The target is a bacterial PIN domain-containing protein.

Target sequence: MKQVFVDTSAWIALLNIDDIWHEKACQIRLKLLKQNYIFVTSQFILLEVGDALCSPLARQNTADFIKNLGNIKSTRVISIREDLLDLGLALYESRQDKDWGLTDCISFVIMQRENITEAFTTDKHFEQAGFIRLLT

Starting minibinder sequence: MKLVKEVESFEELLEFLRENANVKEVVDEILEGVTSEEAVKIQEKKLKNSIKQGKDKASIQLKDSKGNYYYVKAVKNKKSGKIKVEVKEVED

Backbone model:
Amino acid sequence: MKQVFVDTSAWIALLNIDDIWHEKACQIRLKLLKQNYIFVTSQFILLEVGDALCSPLARQNTADFIKNLGNIKSTRVISIREDLLDLGLALYESRQDKDWGLTDCISFVIMQRENITEAFTTDKHFEQAGFIRLLT
Amino acid sequence: MKLVKEVESFEELLEFLRENANVKEVVDEILEGVTSEEAVKIQEKKLKNSIKQGKDKASIQLKDSKGNYYYVKAVKNKKSGKIKVEVKEVED
Repeated sequence: MKQVFVDTSAWIALLNIDDIWHEKACQIRLKLLKQNYIFVTSQFILLEVGDALCSPLARQNTADFIKNLGNIKSTRVISIREDLLDLGLALYESRQDKDWGLTDCISFVIMQRENITEAFTTDKHFEQAGFIRLLT
Repeated sequence: MKLVKEVESFEELLEFLRENANVKEVVDEILEGVTSEEAVKIQEKKLKNSIKQGKDKASIQLKDSKGNYYYVKAVKNKKSGKIKVEVKEVED
């Protein structure tokens, strides 16, 4: 069974019809569903989604999305855990040569531990970390 | 497959979707597990609600009875009131 990690930029693209990536993100999501992928994300990512889509006009829809995402059969939401934060911070600290954010590093740790090689994201940092970036 | 159509109403949009996509279900993260007809009505309601809020466009993601997936974009011309619908089949 194939898995894809879904990053903040992909969720924003899917949720916001005015996003320049919206149509392409929807098409990629549908291709992956046709191929029976499981979409994996984390509560760390959902914090970023909530912050990004916090305007009064988007707020209720964003809250509904976050509350219901874990109930979707095709989607798995990894909970915030201190060990994931600790491991992400260790990666963050060790890569003095990179400008990777802490949330990215936590995501990379999750992907490594779950054996996920494909990232649904526009963020090139995932490619730099050795993953396949799908929203290009 | 790419189809472009202008419709006069949301009822006409539903009829167009049924005739051209043979809709089995609407692929929405919140709507998984409802019947295709119920899902289409829910998406129609979301489109109407978006227009009430001043938005002139919406998208719908569909799956037909043969397992084909479609991206549907609907854009309302505020002056004429007509809704332009574009349906794109997702290719392998």

All structures here were computed, not measured, as was every verdict on whether binding rose, fell or held steady.

## Round 1: Val90 and Glu91

Two binder loop residues changed, Val90 to Asp and Glu91 to Gln. Val90 had packed against the target's Leu30 and Lys31, while Glu91 only grazed that lysine. Predicted affinity decreased sharply, so the starting design remained the parent sequence. No reliable binding pose emerged. A carboxylate beside a leucine is plausibly costly, though the two substitutions cannot be separated.

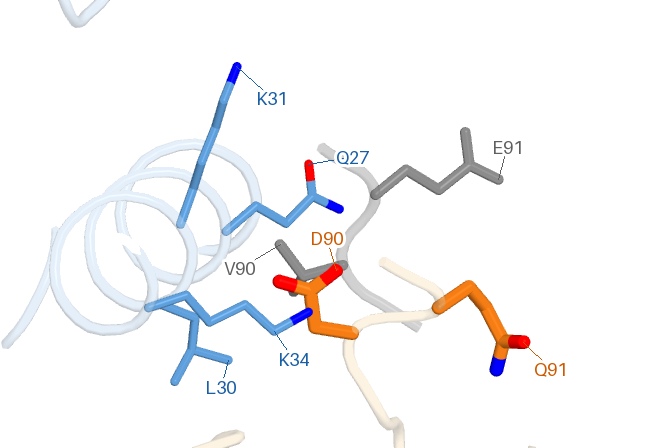
Val90 to Asp and Glu91 to Gln near target Gln27, Leu30, Lys31 and Lys34, with old side chains gray, new ones orange and target residues blue. These views use one predicted model apiece and draw its polar contacts as dashes; some don't hold up in repeat predictions, and the text doesn't count them.

## Round 2: Tyr69 and Val90

Val90 to Tyr was paired with Tyr69 to Asp, at a strand position that had rested on target Leu30, Leu33 and Lys34. The variant scored far below the parent sequence and was dropped. Its placement was uncertain, but aspartate probably could not cover those leucines as a ring did.

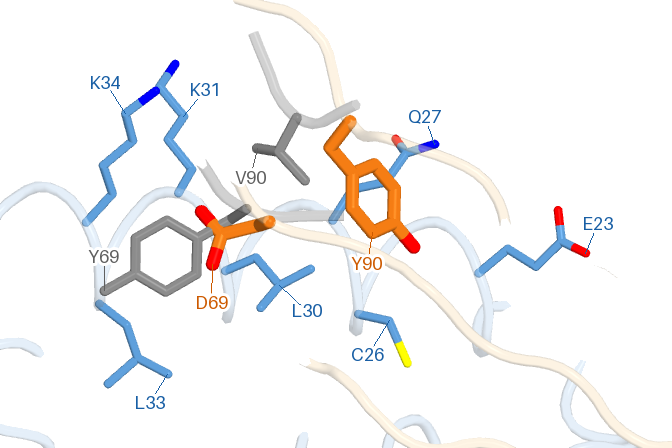
Val90 to Tyr and Tyr69 to Asp, with target Glu23, Cys26, Gln27, Leu30, Lys31, Leu33 and Lys34.

## Round 3: Glu32 and Val90

Next came Glu32 to Gln and Val90 to Phe. The binder's Glu32, on a strand, had lain against target Ile72 and hydrogen-bonded to Ser74. Predicted binding was much weaker, and neither substitution was kept. With no dependable pose, the lost charge and the added bulk both remained suspects.

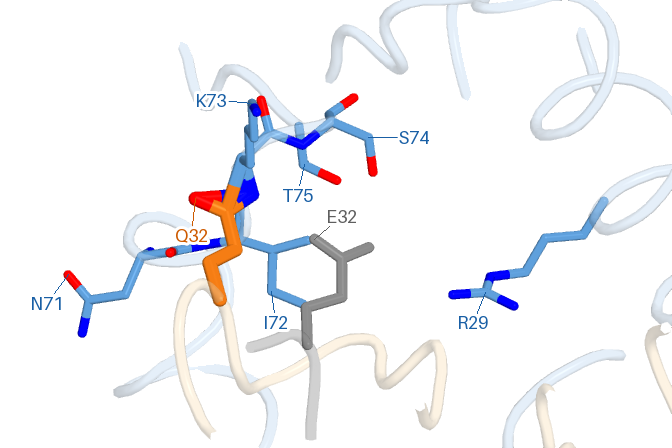
Glu32 to Gln, with target Arg29, Asn71, Ile72, Lys73, Ser74 and Thr75.

## Round 4: Glu29 and Ser59

Glu29 to Lys altered a binder loop residue that brushed target Leu14, Arg29, Phe65 and Ile72. Ser59 to Tyr replaced a strand residue hydrogen-bonded to target His22. The pair was predicted to weaken binding greatly and was discarded. The complex was poorly defined; lysine may have repelled the arginine, or tyrosine crowded the histidine.

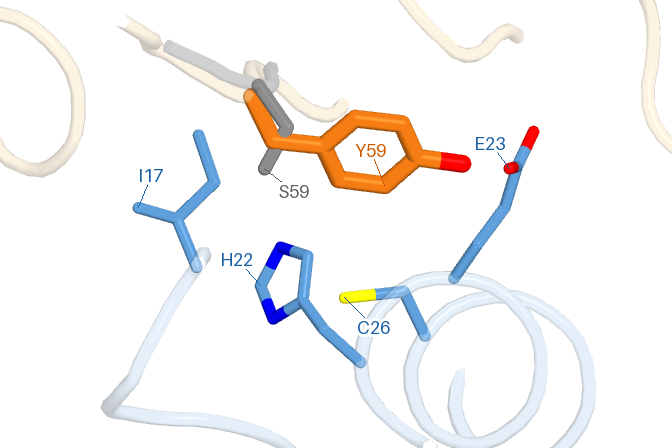
Ser59 to Tyr, with target Ile17, His22, Glu23 and Cys26.

## Round 5: Tyr69 and Tyr71

Tyr69 to Trp came with Tyr71 to Asp. These binder rings shared a strand, the first covering target Leu30, Leu33 and Lys34, the second His22, Glu23 and Cys26. Predicted affinity was far lower, leaving the parent sequence in place. No pose was convincing, though aspartate would both remove a ring and bring negative charge near target Glu23.

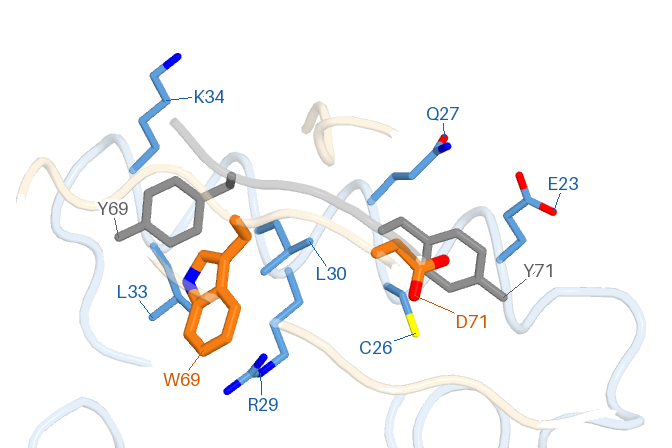
Tyr69 to Trp and Tyr71 to Asp, overlaid on the parent pose, with target Glu23, Cys26, Gln27, Arg29, Leu30, Leu33 and Lys34.

## Round 6: Ile30 and Tyr69

Ile30 to Glu changed a binder strand residue touching target Asn68, and Tyr69 to Gln removed the ring over the target's leucines. Predicted affinity fell steeply, and the pair was set aside. The binder could not be placed reliably, perhaps because glutamine offers the leucines little nonpolar surface.

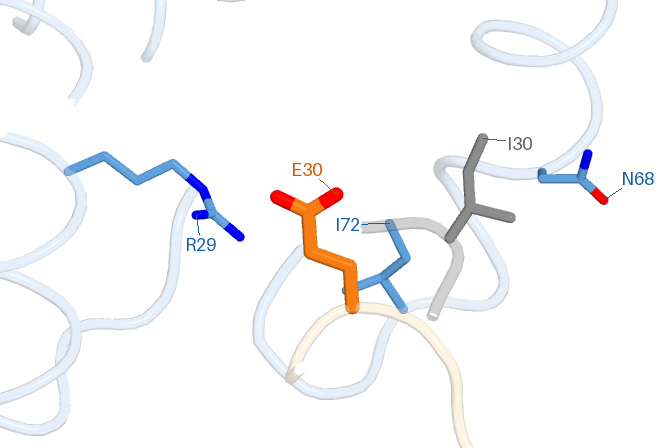
Ile30 to Glu, overlaid on the parent pose, with target Arg29, Asn68 and Ile72.

## Round 7: Glu86

Glu86 to Ser altered a binder strand position with no steady target contact. It scored below the parent sequence and was not retained. The pose became uncertain, which the contacts did not explain.

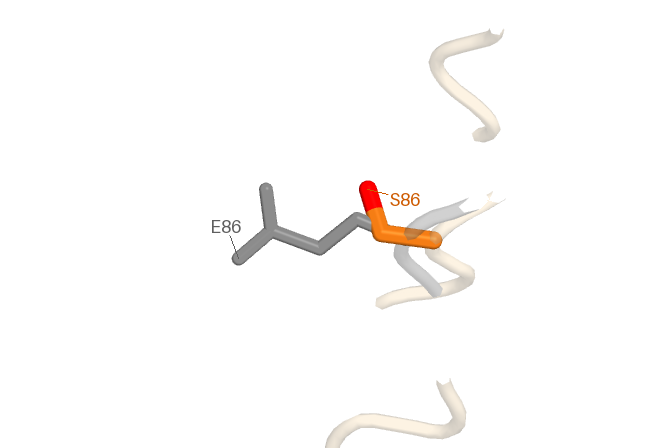
Glu86 to Ser, with no target residue close enough to draw.

## Round 8: Tyr69 and Val90

Tyr69 to Gln and Val90 to Asn replaced binder residues that both leaned on target Leu30. Predicted binding was far weaker, so the parent sequence stood. No trustworthy pose remained, and polar amides would likely make poor partners for that leucine.

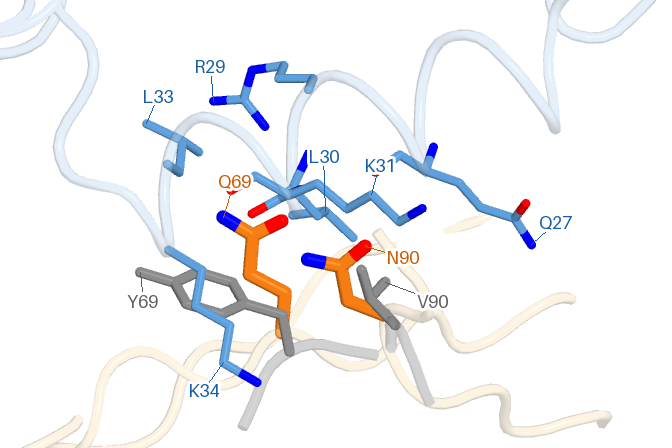
Tyr69 to Gln and Val90 to Asn, overlaid on the parent pose, with target Gln27, Arg29, Leu30, Lys31, Leu33 and Lys34.

## Round 9: Asp28 and Glu32

Asp28 to Thr changed a binder loop residue skimming target Arg29, while Glu32 to Arg reversed the charge beside target Ile72 and Ser74. Predicted affinity decreased, and both were dropped. The docking was unresolved, but losing acidic groups near target Arg29 and Lys73 may have hurt.

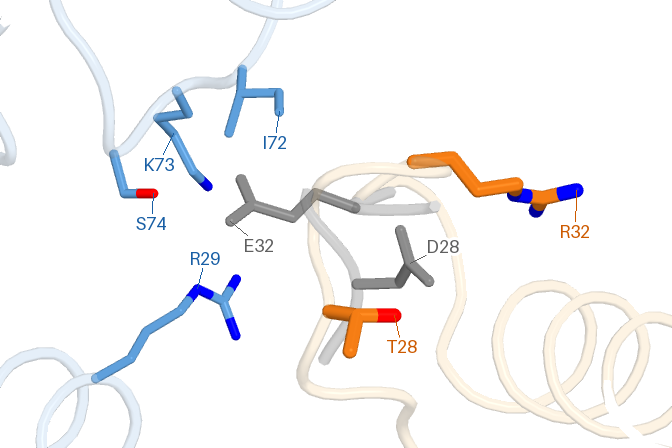
Glu32 to Arg and Asp28 to Thr, overlaid on the parent pose, with target Arg29, Ile72, Lys73 and Ser74.

## Round 10: Val27 and Tyr69

Val27 to Asp, in a binder loop, accompanied Tyr69 to Gln. Both original side chains had packed against target Leu30. The variant scored well below the parent sequence and went no further. It lacked a credible pose, conceivably because the leucine had again lost nonpolar cover.

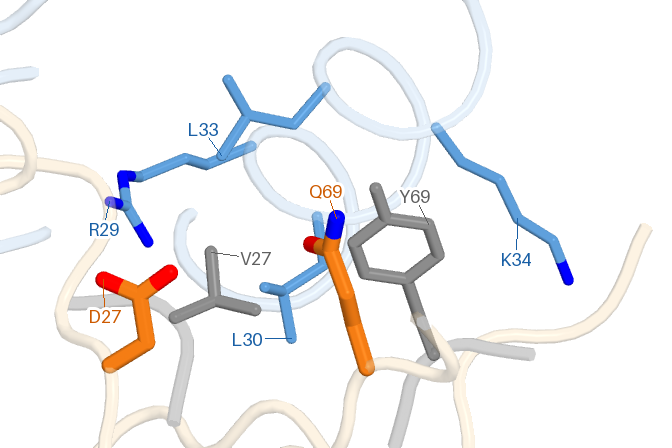
Tyr69 to Gln and Val27 to Asp, with target Arg29, Leu30, Leu33 and Lys34.

## Round 11: Val90

Val90 to Leu, made alone, lengthened the binder side chain against target Leu30 and Lys31. Predicted affinity dropped heavily, and valine stayed. There was no reliable pose to explain why so conservative a substitution fared poorly in this sequence.

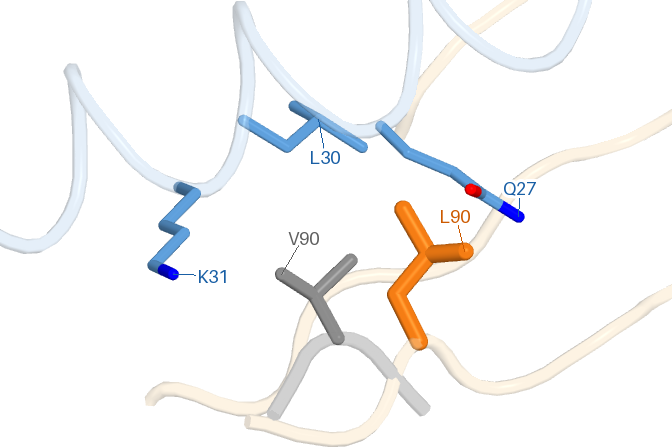
Val90 to Leu, with target Gln27, Leu30 and Lys31.

## Round 12: Glu32 and Tyr71

Glu32 to Leu removed the binder's hydrogen-bonding partner for target Ser74, and Tyr71 to Leu removed the ring against target His22, Glu23 and Cys26. Together they were predicted to weaken binding severely and were rejected. The pose was doubtful, but leucine may have supplied neither the polarity nor the flat face of the originals.

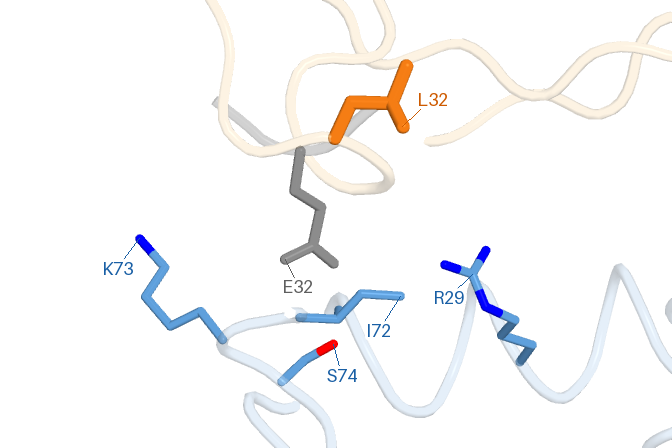
Glu32 to Leu, overlaid on the parent pose, with target Arg29, Ile72, Lys73 and Ser74.

## Round 13: Tyr71 and Asp92

Tyr71 to Phe took the hydroxyl off that same ring. Asp92 to Glu lengthened the binder's last residue, which had formed a salt bridge with target Lys34. Predicted affinity was essentially unchanged, and the parent sequence was kept. Phe71 still packed against target Glu23 and Cys26, though not His22, and Glu92 lay against Lys34 without the bridge. The ring seemed to matter more than its hydroxyl.

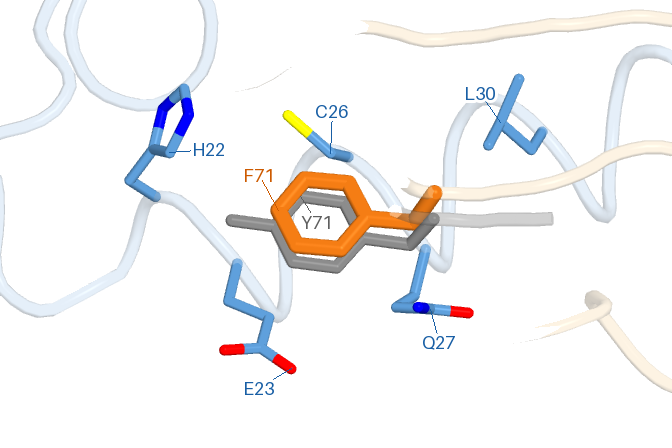
Tyr71 to Phe, with target His22, Glu23, Cys26, Gln27 and Leu30.

## Round 14: Ile30

Ile30 to Gly removed the binder side chain resting on target Asn68. Predicted affinity increased, and this became the parent sequence. Glycine only grazed target Asn68 and Ile72, but the neighboring binder Glu29 now packed against target Leu14, Arg29 and Phe65. Less bulk or a freer backbone probably let this segment settle closer.

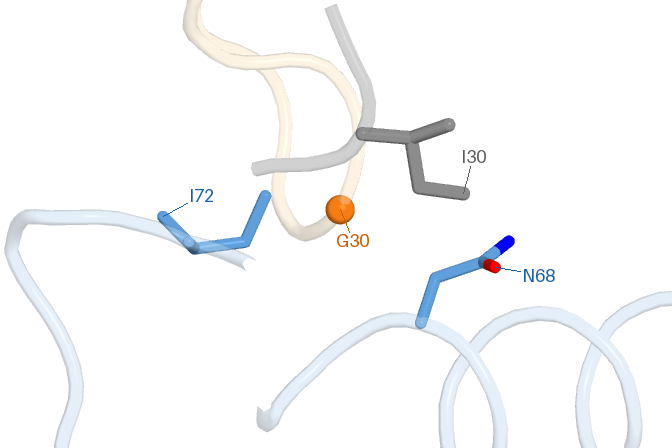
Ile30 to Gly, with target Asn68 and Ile72.

## Round 15: Tyr71 and Lys88

Tyr71 to His was combined with Lys88 to Glu. Both binder strand residues had engaged target Glu23, the tyrosine by packing and the lysine through a salt bridge. Predicted affinity was lower, and neither was carried forward. His71 hydrogen-bonded to target Glu23 and packed against Cys26, while Glu88 merely brushed Gln27. The binder's Lys73 took up a bridge to Glu23, but its Gln61 lost a hydrogen bond to target Arg29. The charge reversal or the smaller ring could have been responsible.

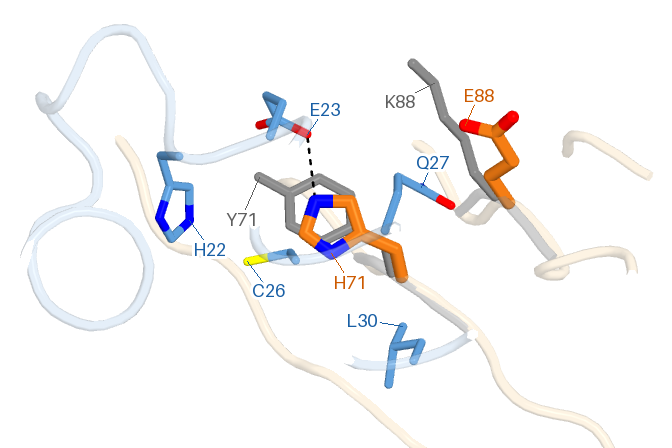
Tyr71 to His and Lys88 to Glu, with target His22, Glu23, Cys26, Gln27 and Leu30.

## Round 16: Ser36 and Ile51

Ser36 to Asn and Ile51 to Glu lay in the binder's second helix, where neither original residue steadily touched the target. Predicted binding was much stronger, and both entered the parent sequence. The new side chains made no steady contact either. Elsewhere, binder Met1 gained packing and a backbone hydrogen bond with target Gln27, and binder Glu32 formed a salt bridge with target Lys73. Binder Val27 lost a backbone hydrogen bond to target Arg29, and binder Glu29 came away from Leu14 and Arg29. The effect was presumably indirect, perhaps a shift in fold or seating.

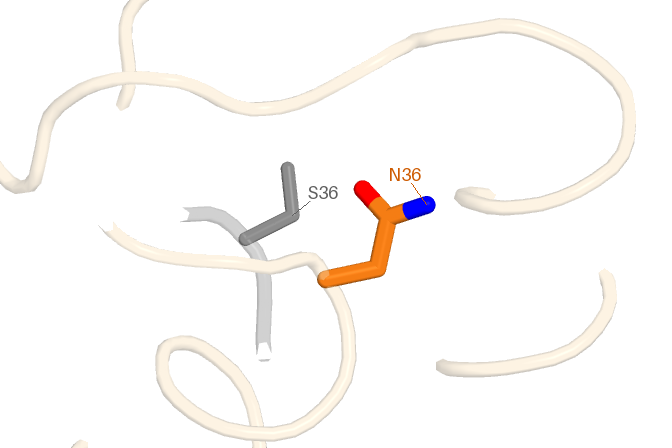
Ser36 to Asn, with the old binder overlaid on the new pose and no target residue close enough to draw.

## Round 17: Lys57 and Val90

Lys57 to Arg changed a binder strand residue that packed against target Ile17 and formed a salt bridge with Asp18. With it came Val90 to Leu, beside target Leu30 and Lys31. The variant scored above the parent sequence, and both substitutions were kept. Arg57 retained the Ile17 contact without the bridge, while Leu90 kept valine's partners and also reached target Lys34. That reach may have helped, but leucine alone had fared poorly in round 11, so any benefit apparently depended on Arg57 or the intervening substitutions.

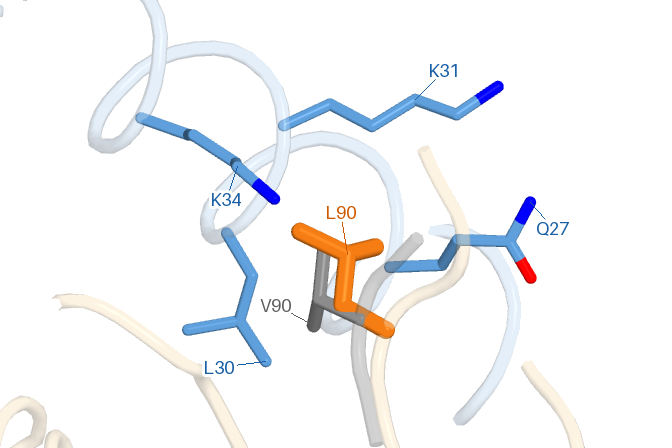
Val90 to Leu, with target Gln27, Leu30, Lys31 and Lys34.

## What the predictions favor

The best design came from round 17 and carried Ile30 to Gly, Ser36 to Asn, Ile51 to Glu, Lys57 to Arg and Val90 to Leu. Its predicted affinity was far higher than at the start, with a confidently modelled interface.

Final sequence: MKLVKEVESFEELLEFLRENANVKEVVDEGLEGVTNEEAVKIQEKKLKNSEKQGKDRASIQLKDSKGNYYYVKAVKNKKSGKIKVEVKELED

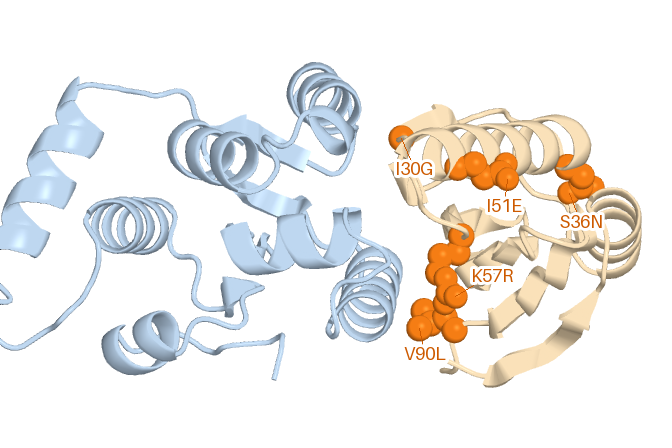
The final complex, with the target pale blue, the binder pale orange and side chains differing from the start as orange spheres.

The predictions favor nonpolar cover for the target helix bearing Cys26, Leu30 and Leu33, supplied by binder Tyr69, an aromatic ring at 71, Gln61 and an aliphatic residue at 90. Leucine suited position 90 only in the later sequence. Around this core, the models pair binder Ser59 with target His22, Lys88 with Glu23 and Asp92 with Lys34, and lay the long side chains of binder Arg57 and Lys73 against target Ile17. They also favor glycine at binder position 30 and the Asn36 and Glu51 pair away from the interface.

They argue against replacing binder Tyr69, Glu32 or the ring at 71, putting polar or aromatic residues at 90, and placing acidic groups near target Glu23. Those warnings rest on paired substitutions, so the blame on any single one remains uncertain.